# Shaping a minibinder against a Burkholderiaceae tyrosine phosphatase

A phenylalanine sits on a strand of this protein tyrosine phosphatase from Burkholderiaceae, with a helix bearing tryptophan and leucine on one side and a serine-glycine-lysine loop on the other. The starting design, a 92-residue minibinder, laid its first two helices across this surface.

Target sequence: MIRNILVVCTGNLYRSPIAEALLQASLPDCEVRSAGLHAALGTLAPAVLKDMFAAQGLSRPHWAPWQIGAADVARADLLLVMEAAQKRELEKRFPAASGKTFLYGASAGGDIEDPHGGSVEMLRNCFEQIRSCVPGWVKRVDALNGARQHD

Starting binder: MTEEEREFAKEWAEEQFKRLKRAAVLAEEVADRSDPTDEELEETIANAENLIANRQMVMDILGPDALPEYERLLARVLEALPRLRAEWARRQ

Co-folded model of the target and the binder:
Amino acid sequence: MIRNILVVCTGNLYRSPIAEALLQASLPDCEVRSAGLHAALGTLAPAVLKDMFAAQGLSRPHWAPWQIGAADVARADLLLVMEAAQKRELEKRFPAASGKTFLYGASAGGDIEDPHGGSVEMLRNCFEQIRSCVPGWVKRVDALNGARQHD
Amino acid sequence: MTEEEREFAKEWAEEQFKRLKRAAVLAEEVADRSDPTDEELEETIANAENLIANRQMVMDILGPDALPEYERLLARVLEALPRLRAEWARRQ
Repeated sequence: MIRNILVVCTGNLYRSPIAEALLQASLPDCEVRSAGLHAALGTLAPAVLKDMFAAQGLSRPHWAPWQIGAADVARADLLLVMEAAQKRELEKRFPAASGKTFLYGASAGGDIEDPHGGSVEMLRNCFEQIRSCVPGWVKRVDALNGARQHD
Repeated sequence: MTEEEREFAKEWAEEQFKRLKRAAVLAEEVADRSDPTDEELEETIANAENLIANRQMVMDILGPDALPEYERLLARVLEALPRLRAEWARRQ
């Protein structure tokens, strides 16, 4: 059963927190978390992102960036990365990620571009791009979990 | 299940099959070596346990043509795992 989902980006400031919150809201029976390959440790959650979350009734239990480790990878049933290069780096650093790691934005043209250092409009577009992938991931997770139940 | 969902489930199951092919070889190699590192041993055990935990989902998706090879590979991991666990326990 797919229960533990880990979403990964570089800094764990923008992309993976957005996907975490949106997936968790739509997959209440899963535990969705996020982490960074090179987490921006000690950085506070961006105020503009917190405002966007509040406007949509979304929250996260922990805003502090988290550096991905071997225990996180081992626990995950599904790893979702924002860029194809992140998949390669993750699998090289953590062989146990191989076969569990998929590109989050595959249905939306592939990589989800990092909004860090960009405008509020870039962040909003990133948010909407990530949101657009959520229904597909919910259906994929449900299909995997339902395959056993149909038997 | 829609065609898209079915395609993903098949992709996922095929990835688990590839993982199992690698895992069977690695589990036997690590179990047969006299001095694996603690990290090697722990990662090999965790990977094997995850594959075993998900085996029924994979078997349900793969269908009958792939099952004999999948089950043979799984049996290799199941045979090696107690030896790996015993060595890990000895080190704790």

All structures and outcomes here come from computational prediction and assessment of the interface, not from experiment. Each trial made one substitution in the current lead, initially the starting design, and was compared with that lead.

## The Gly99 loop and the hydrophobic patch

The first trial was Arg19Val, on the binder's first helix, where the arginine lay along the target's loop residues Ser98, Gly99 and Lys100. The variant ranked far worse, and no reliable bound arrangement emerged. A short, branched hydrocarbon probably suited this polar loop poorly.

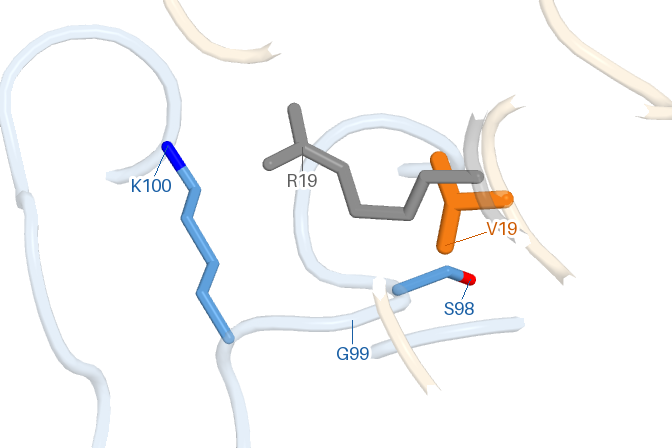
Arg19Val beside target Ser98, Gly99 and Lys100, with the old side chain in gray, the new one in orange and the target's residues in blue. These views use one predicted model apiece and draw its polar contacts as dashes; the discussion ignores those that don't recur across predictions.

On the binder's second helix, Met57Phe replaced a side chain touching the target's Met1, Ile2, Leu144 and Arg148. Predicted binding was essentially unchanged. The ring kept only Leu144, which suggested that a hydrophobic contact there was enough.

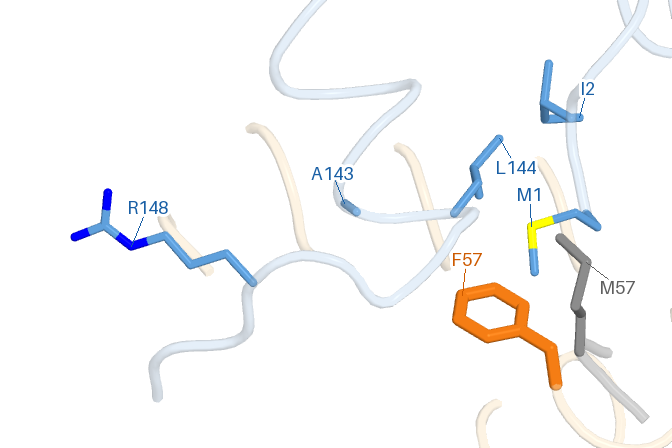
Met57Phe with target Met1, Ile2, Ala143, Leu144 and Arg148.

The binder's Phe8, on the first helix, nestled among the target's Phe102, Trp137, Arg140 and Leu144. Phe8Gln was predicted to be very harmful. The binder adopted a different pose, with Gln8 against target Ser59, presumably because a polar amide could not replace the ring in that largely hydrophobic patch.

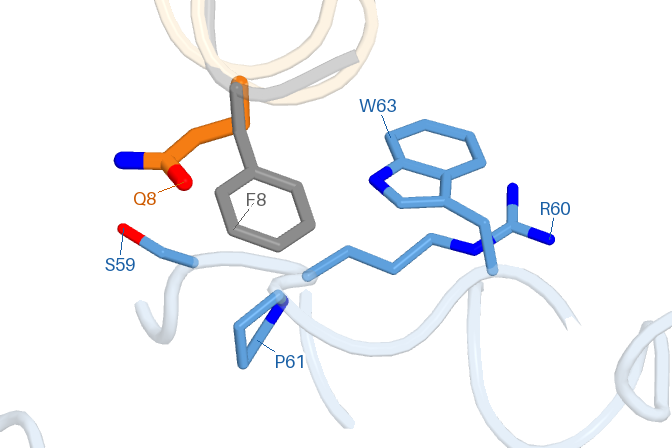
Phe8Gln near target Ser59, Arg60, Pro61 and Trp63, with the old binder overlaid on the new pose.

Arg19Gln changed the binder's contact with the target's Ser98, Gly99 and Lys100. It ranked about level with the current lead. Gln19 hydrogen-bonded to the backbone of target Pro95 and Ser98, so polar reach seemed to matter more than charge. Elsewhere, binder Trp12 and Asn50 gained bonds to the target's backbone, while Trp12 left target Phe102 and binder Gln16 lost its bond to Gly99.

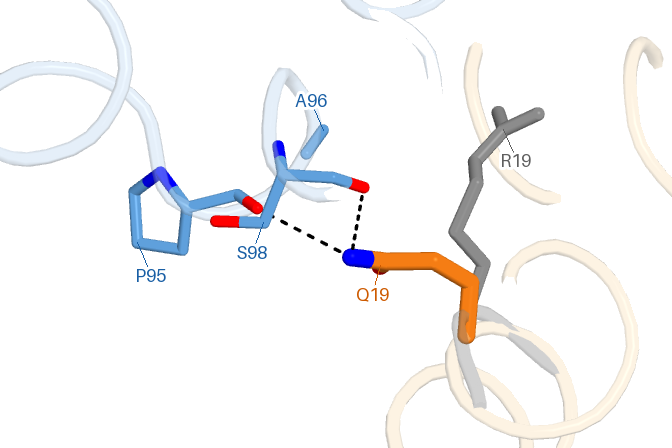
Arg19Gln near target Pro95, Ala96 and Ser98, with the old binder overlaid on the new pose.

## Around Ala74, Asp77 and Phe102

Ala46Lys lengthened a second-helix residue that only grazed the target's Ala74. The substitution was computed to be neutral. Lysine rested more fully against Ala74, while binder Glu5 lost touch with target Ala143. A neighboring alanine probably offered the new charge little.

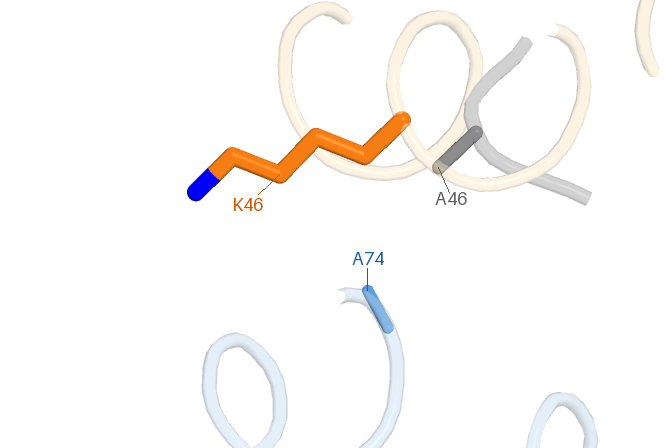
Ala46Lys beside target Ala74.

Phe8Val put a small hydrophobic residue in place of the binder's ring among target Phe102, Trp137, Arg140 and Leu144. Predicted binding fell sharply, and the complex could not be modelled with confidence. Valine was likely too short to span the patch.

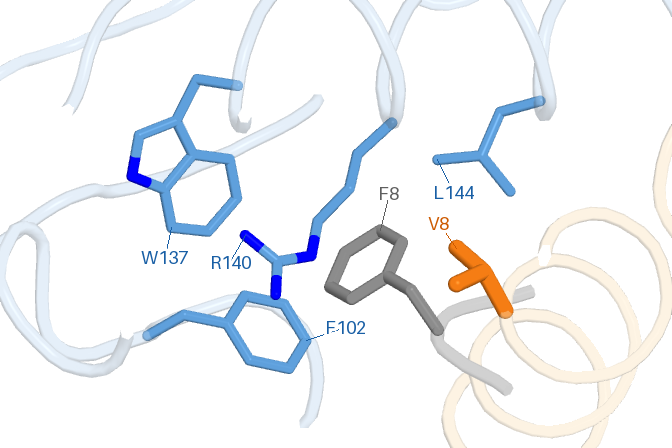
Phe8Val with target Phe102, Trp137, Arg140 and Leu144.

Asn50Ser shortened a second-helix side chain in faint contact with the target's Ala76, Asp77 and Lys100. It was predicted to be harmless. Serine made no consistent contact, although binder Glu43 gained a hydrogen bond to the backbone of target Ala96. The asparagine had apparently contributed little in this design.

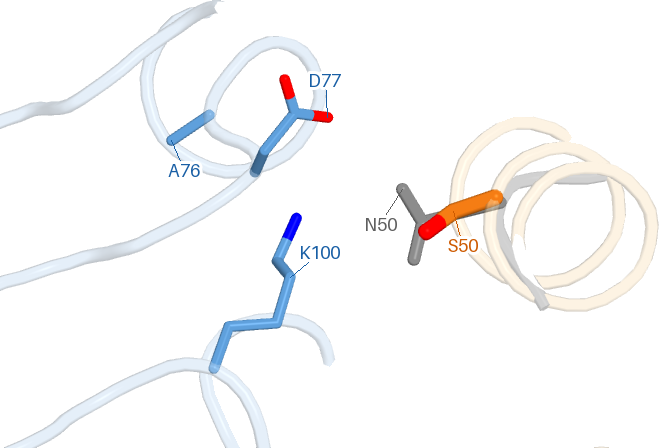
Asn50Ser near target Ala76, Asp77 and Lys100.

Ala46Gln offered an amide where the binder's alanine skimmed target Ala74. The ranking hardly moved. Glutamine only brushed the target's Ala71 and Ala74, consistent with a tolerant position at the rim.

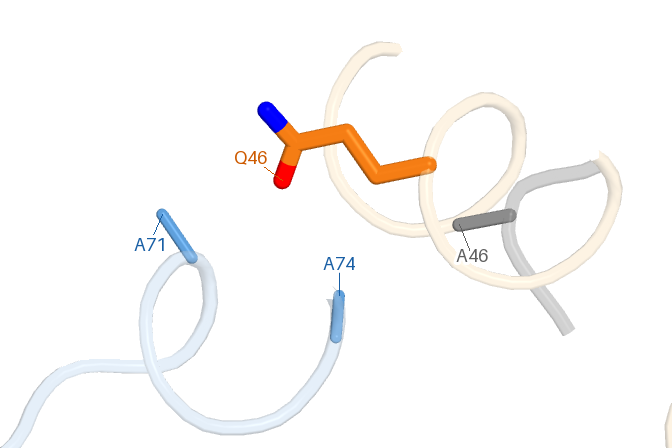
Ala46Gln near target Ala71 and Ala74.

With Phe8Met, a flexible chain replaced the binder's ring against target Phe102, Trp137, Arg140 and Leu144. This was expected to reduce affinity greatly. Methionine retained only Arg140, and binder Glu11 lost target Phe102, although binder Asn50 gained a bond to the backbone of Ala76. Length without a broad, flat face seemed insufficient.

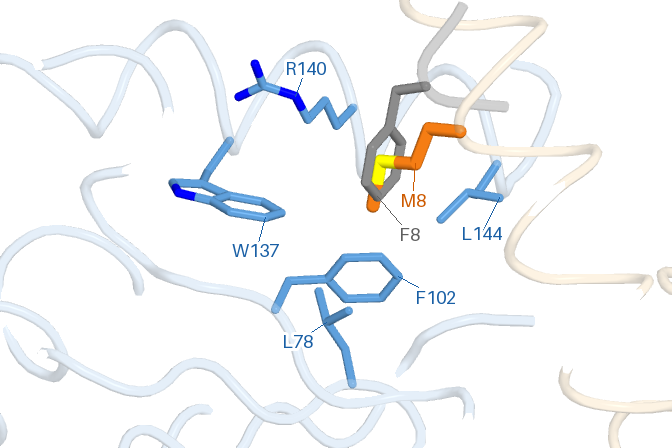
Phe8Met with target Leu78, Phe102, Trp137, Arg140 and Leu144.

Arg19Leu placed a hydrocarbon where the binder's arginine followed target Ser98, Gly99 and Lys100. It was computed to be strongly unfavorable, and the prediction gave no dependable pose. Like valine, and unlike glutamine, leucine had no polar group to offer the loop, a plausible cause.

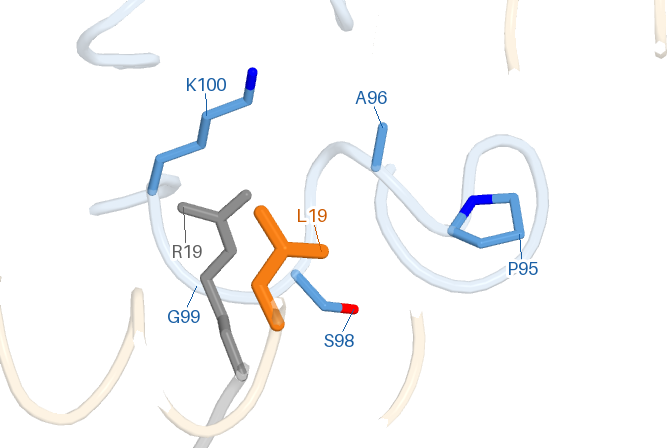
Arg19Leu beside target Pro95, Ala96, Ser98, Gly99 and Lys100.

Phe8Leu exchanged the binder's ring, with its contacts to target Phe102, Trp137, Arg140 and Leu144, for a bulky aliphatic group. The design ranked far worse. Leucine reached only Arg140. Binder Asn47 picked up target Ala96, but binder Glu11 and Met57 lost Phe102 and Leu144, respectively. Taken together, the replacements suggested that the patch needed aromatic size and shape as well as hydrophobicity.

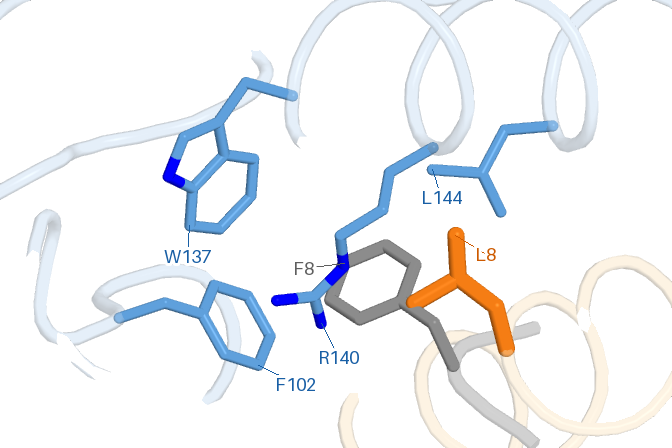
Phe8Leu with target Phe102, Trp137, Arg140 and Leu144.

Glu11Arg reversed the charge of a first-helix residue leaning on the target's Phe102. Predicted binding improved, and this design became the current lead. Arg11 still touched Phe102, while new hydrogen bonds joined binder Trp12 to the backbone of target Asp77, and binder Asn50 to that of Arg75 and Ala76. Arginine may have suited the aromatic neighbor better than glutamate, or let the helices settle differently, but the contacts left the cause open.

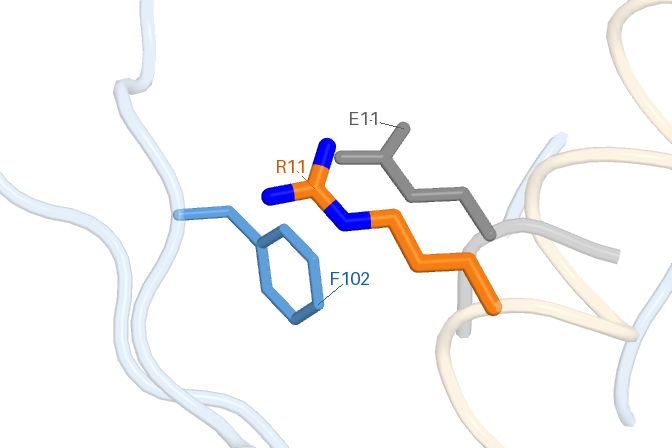
Glu11Arg beside target Phe102.

In the current lead, binder Asn50 hydrogen-bonded to target Asp77 and to the backbone of Arg75 and Ala76. Asn50Gln left predicted binding about the same. Glutamine kept Ala76 and Asp77 and traded Arg75 for Lys100, while binder Trp12 and Asn54 lost their bonds to Asp77. The longer amide seemed to rearrange the network without net benefit, and Asn50 stayed.

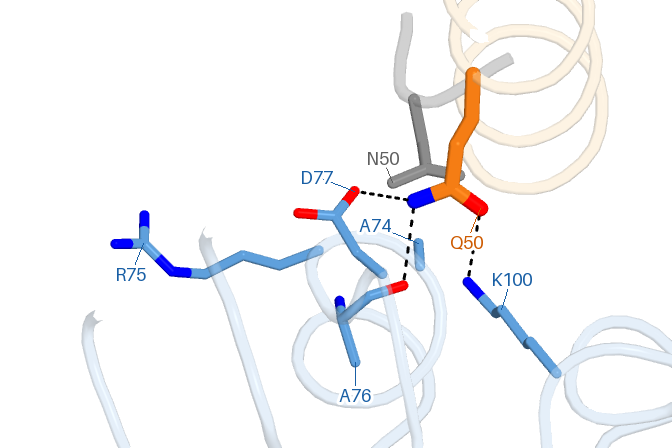
Asn50Gln with target Ala74, Arg75, Ala76, Asp77 and Lys100.

## The flanking helices and the Pro95 to Lys100 stretch

Glu5Asp shortened an acidic residue near the start of the binder that rested against the target's Lys139. No real change in affinity was expected. Aspartate kept both the contact and the charge, which probably explained the tolerance.

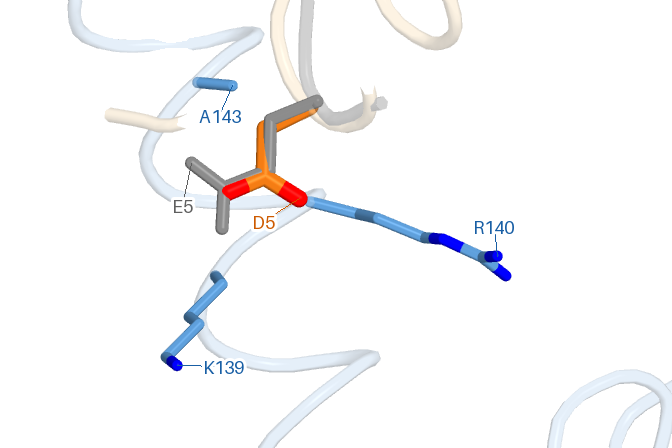
Glu5Asp near target Lys139, Arg140 and Ala143.

Asn47Ser trimmed a second-helix residue that lightly touched target Ala74 and Ala96. The variant ranked worse. Serine made the same faint contacts, so these did not account for the decline.

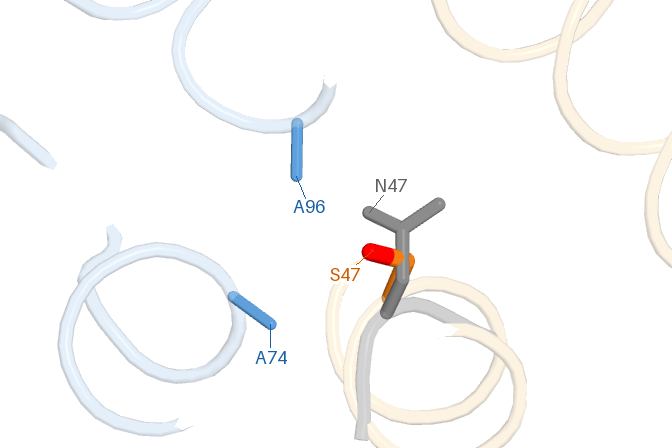
Asn47Ser near target Ala74 and Ala96.

Arg19Ala removed most of the binder side chain lying along target Ser98, Gly99 and Lys100, along with a positive charge close to that lysine. Predicted binding was greatly reduced. Alanine touched only Ser98, and among other shifts, binder Trp12 and Asn50 lost their bonds to the backbone of target Asp77 and Arg75. Any relief from repulsion was apparently outweighed by the loss of a long, polar side chain.

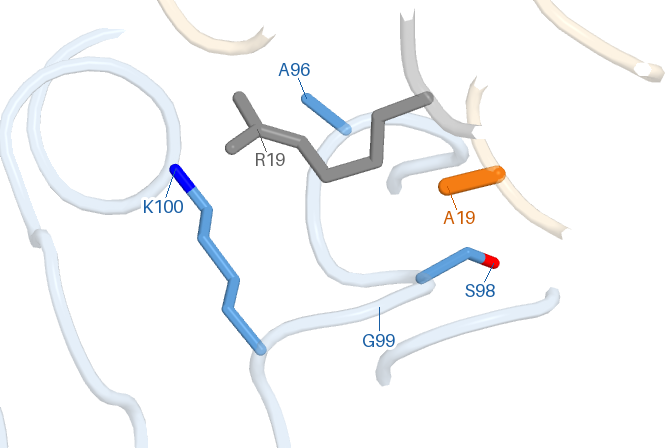
Arg19Ala beside target Ala96, Ser98, Gly99 and Lys100.

Glu43Arg reversed a charge on the binder's second helix, where glutamate lay against target Ala70. It was computed to be unfavorable. Arginine kept that contact, and binder Asn54 gained a bond to the backbone of target Met1, but the Trp12 and Asn50 bonds to the backbone of target Asp77 and Arg75 disappeared. A small shift of the binder may have been responsible, though Asn50Gln had shed those same bonds without penalty.

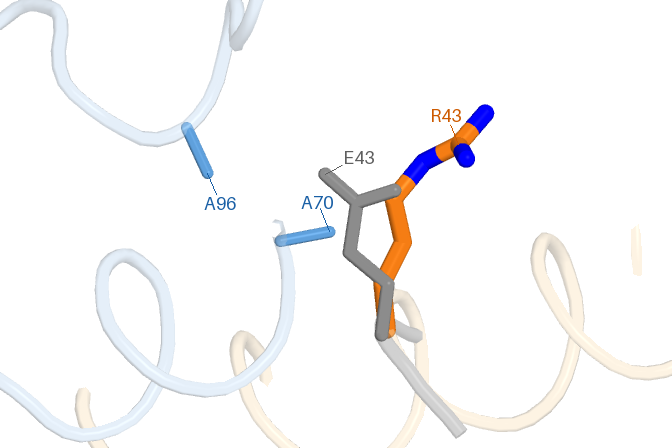
Glu43Arg near target Ala70 and Ala96.

Glu15Gly deleted a first-helix side chain that pressed against the target's Gly99. This was expected to enhance affinity, and the design became the current lead. Gly15 only skimmed Ser98 and Gly99, but binder Arg19 and Arg22 gained hydrogen bonds to the backbone of target Ala96 and Pro95, respectively. Glycine usually costs helix stability, yet here the freed space may have let the arginines settle against the loop.

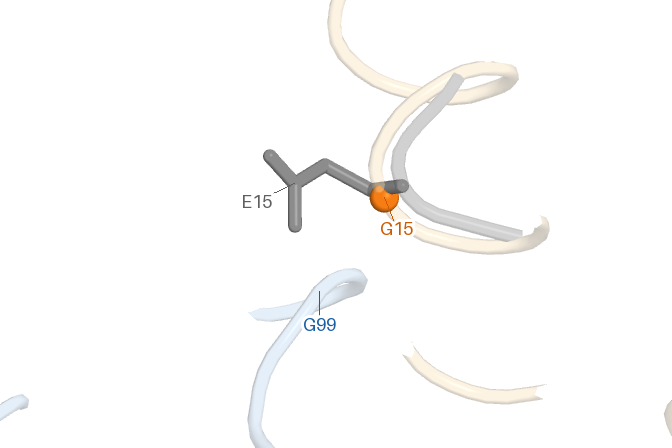
Glu15Gly beside target Gly99.

## The whole interface

The best design carried Glu11Arg and Glu15Gly. It ranked far better than the start, and its interface was predicted with confidence. Neither new residue was among its main contacts, suggesting that both acted largely through other positions.

Final binder: MTEEEREFAKRWAEGQFKRLKRAAVLAEEVADRSDPTDEELEETIANAENLIANRQMVMDILGPDALPEYERLLARVLEALPRLRAEWARRQ

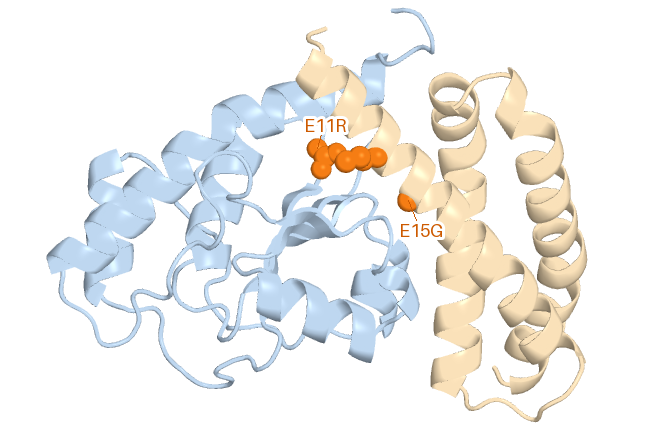
The whole final complex, with the target in pale blue, the binder in pale orange and the side chains that differ from the start as orange spheres.

## What this target wants

The predictions favored phenylalanine at binder position 8, against the target's Phe102, Trp137, Arg140 and Leu144, and a long, polar residue, arginine or glutamine, at position 19 along the Ser98 to Lys100 loop. They also preferred arginine to glutamate at position 11, and glycine to glutamate at position 15.

In the final model, binder Trp12 covered target Ile2, Phe102 and Leu144, binder Glu4 formed a salt bridge with Arg140, and binder Gln16, Arg22 and Asn54 supplied hydrogen bonds, although none of these was varied. Binder positions 5, 46, 50 and 57 tolerated the alternatives tried.

The predictions argued most strongly against aliphatic or amide replacements for the binder's Phe8 and against nonpolar residues at position 19. They also disfavored, less severely, arginine at position 43 and serine at position 47.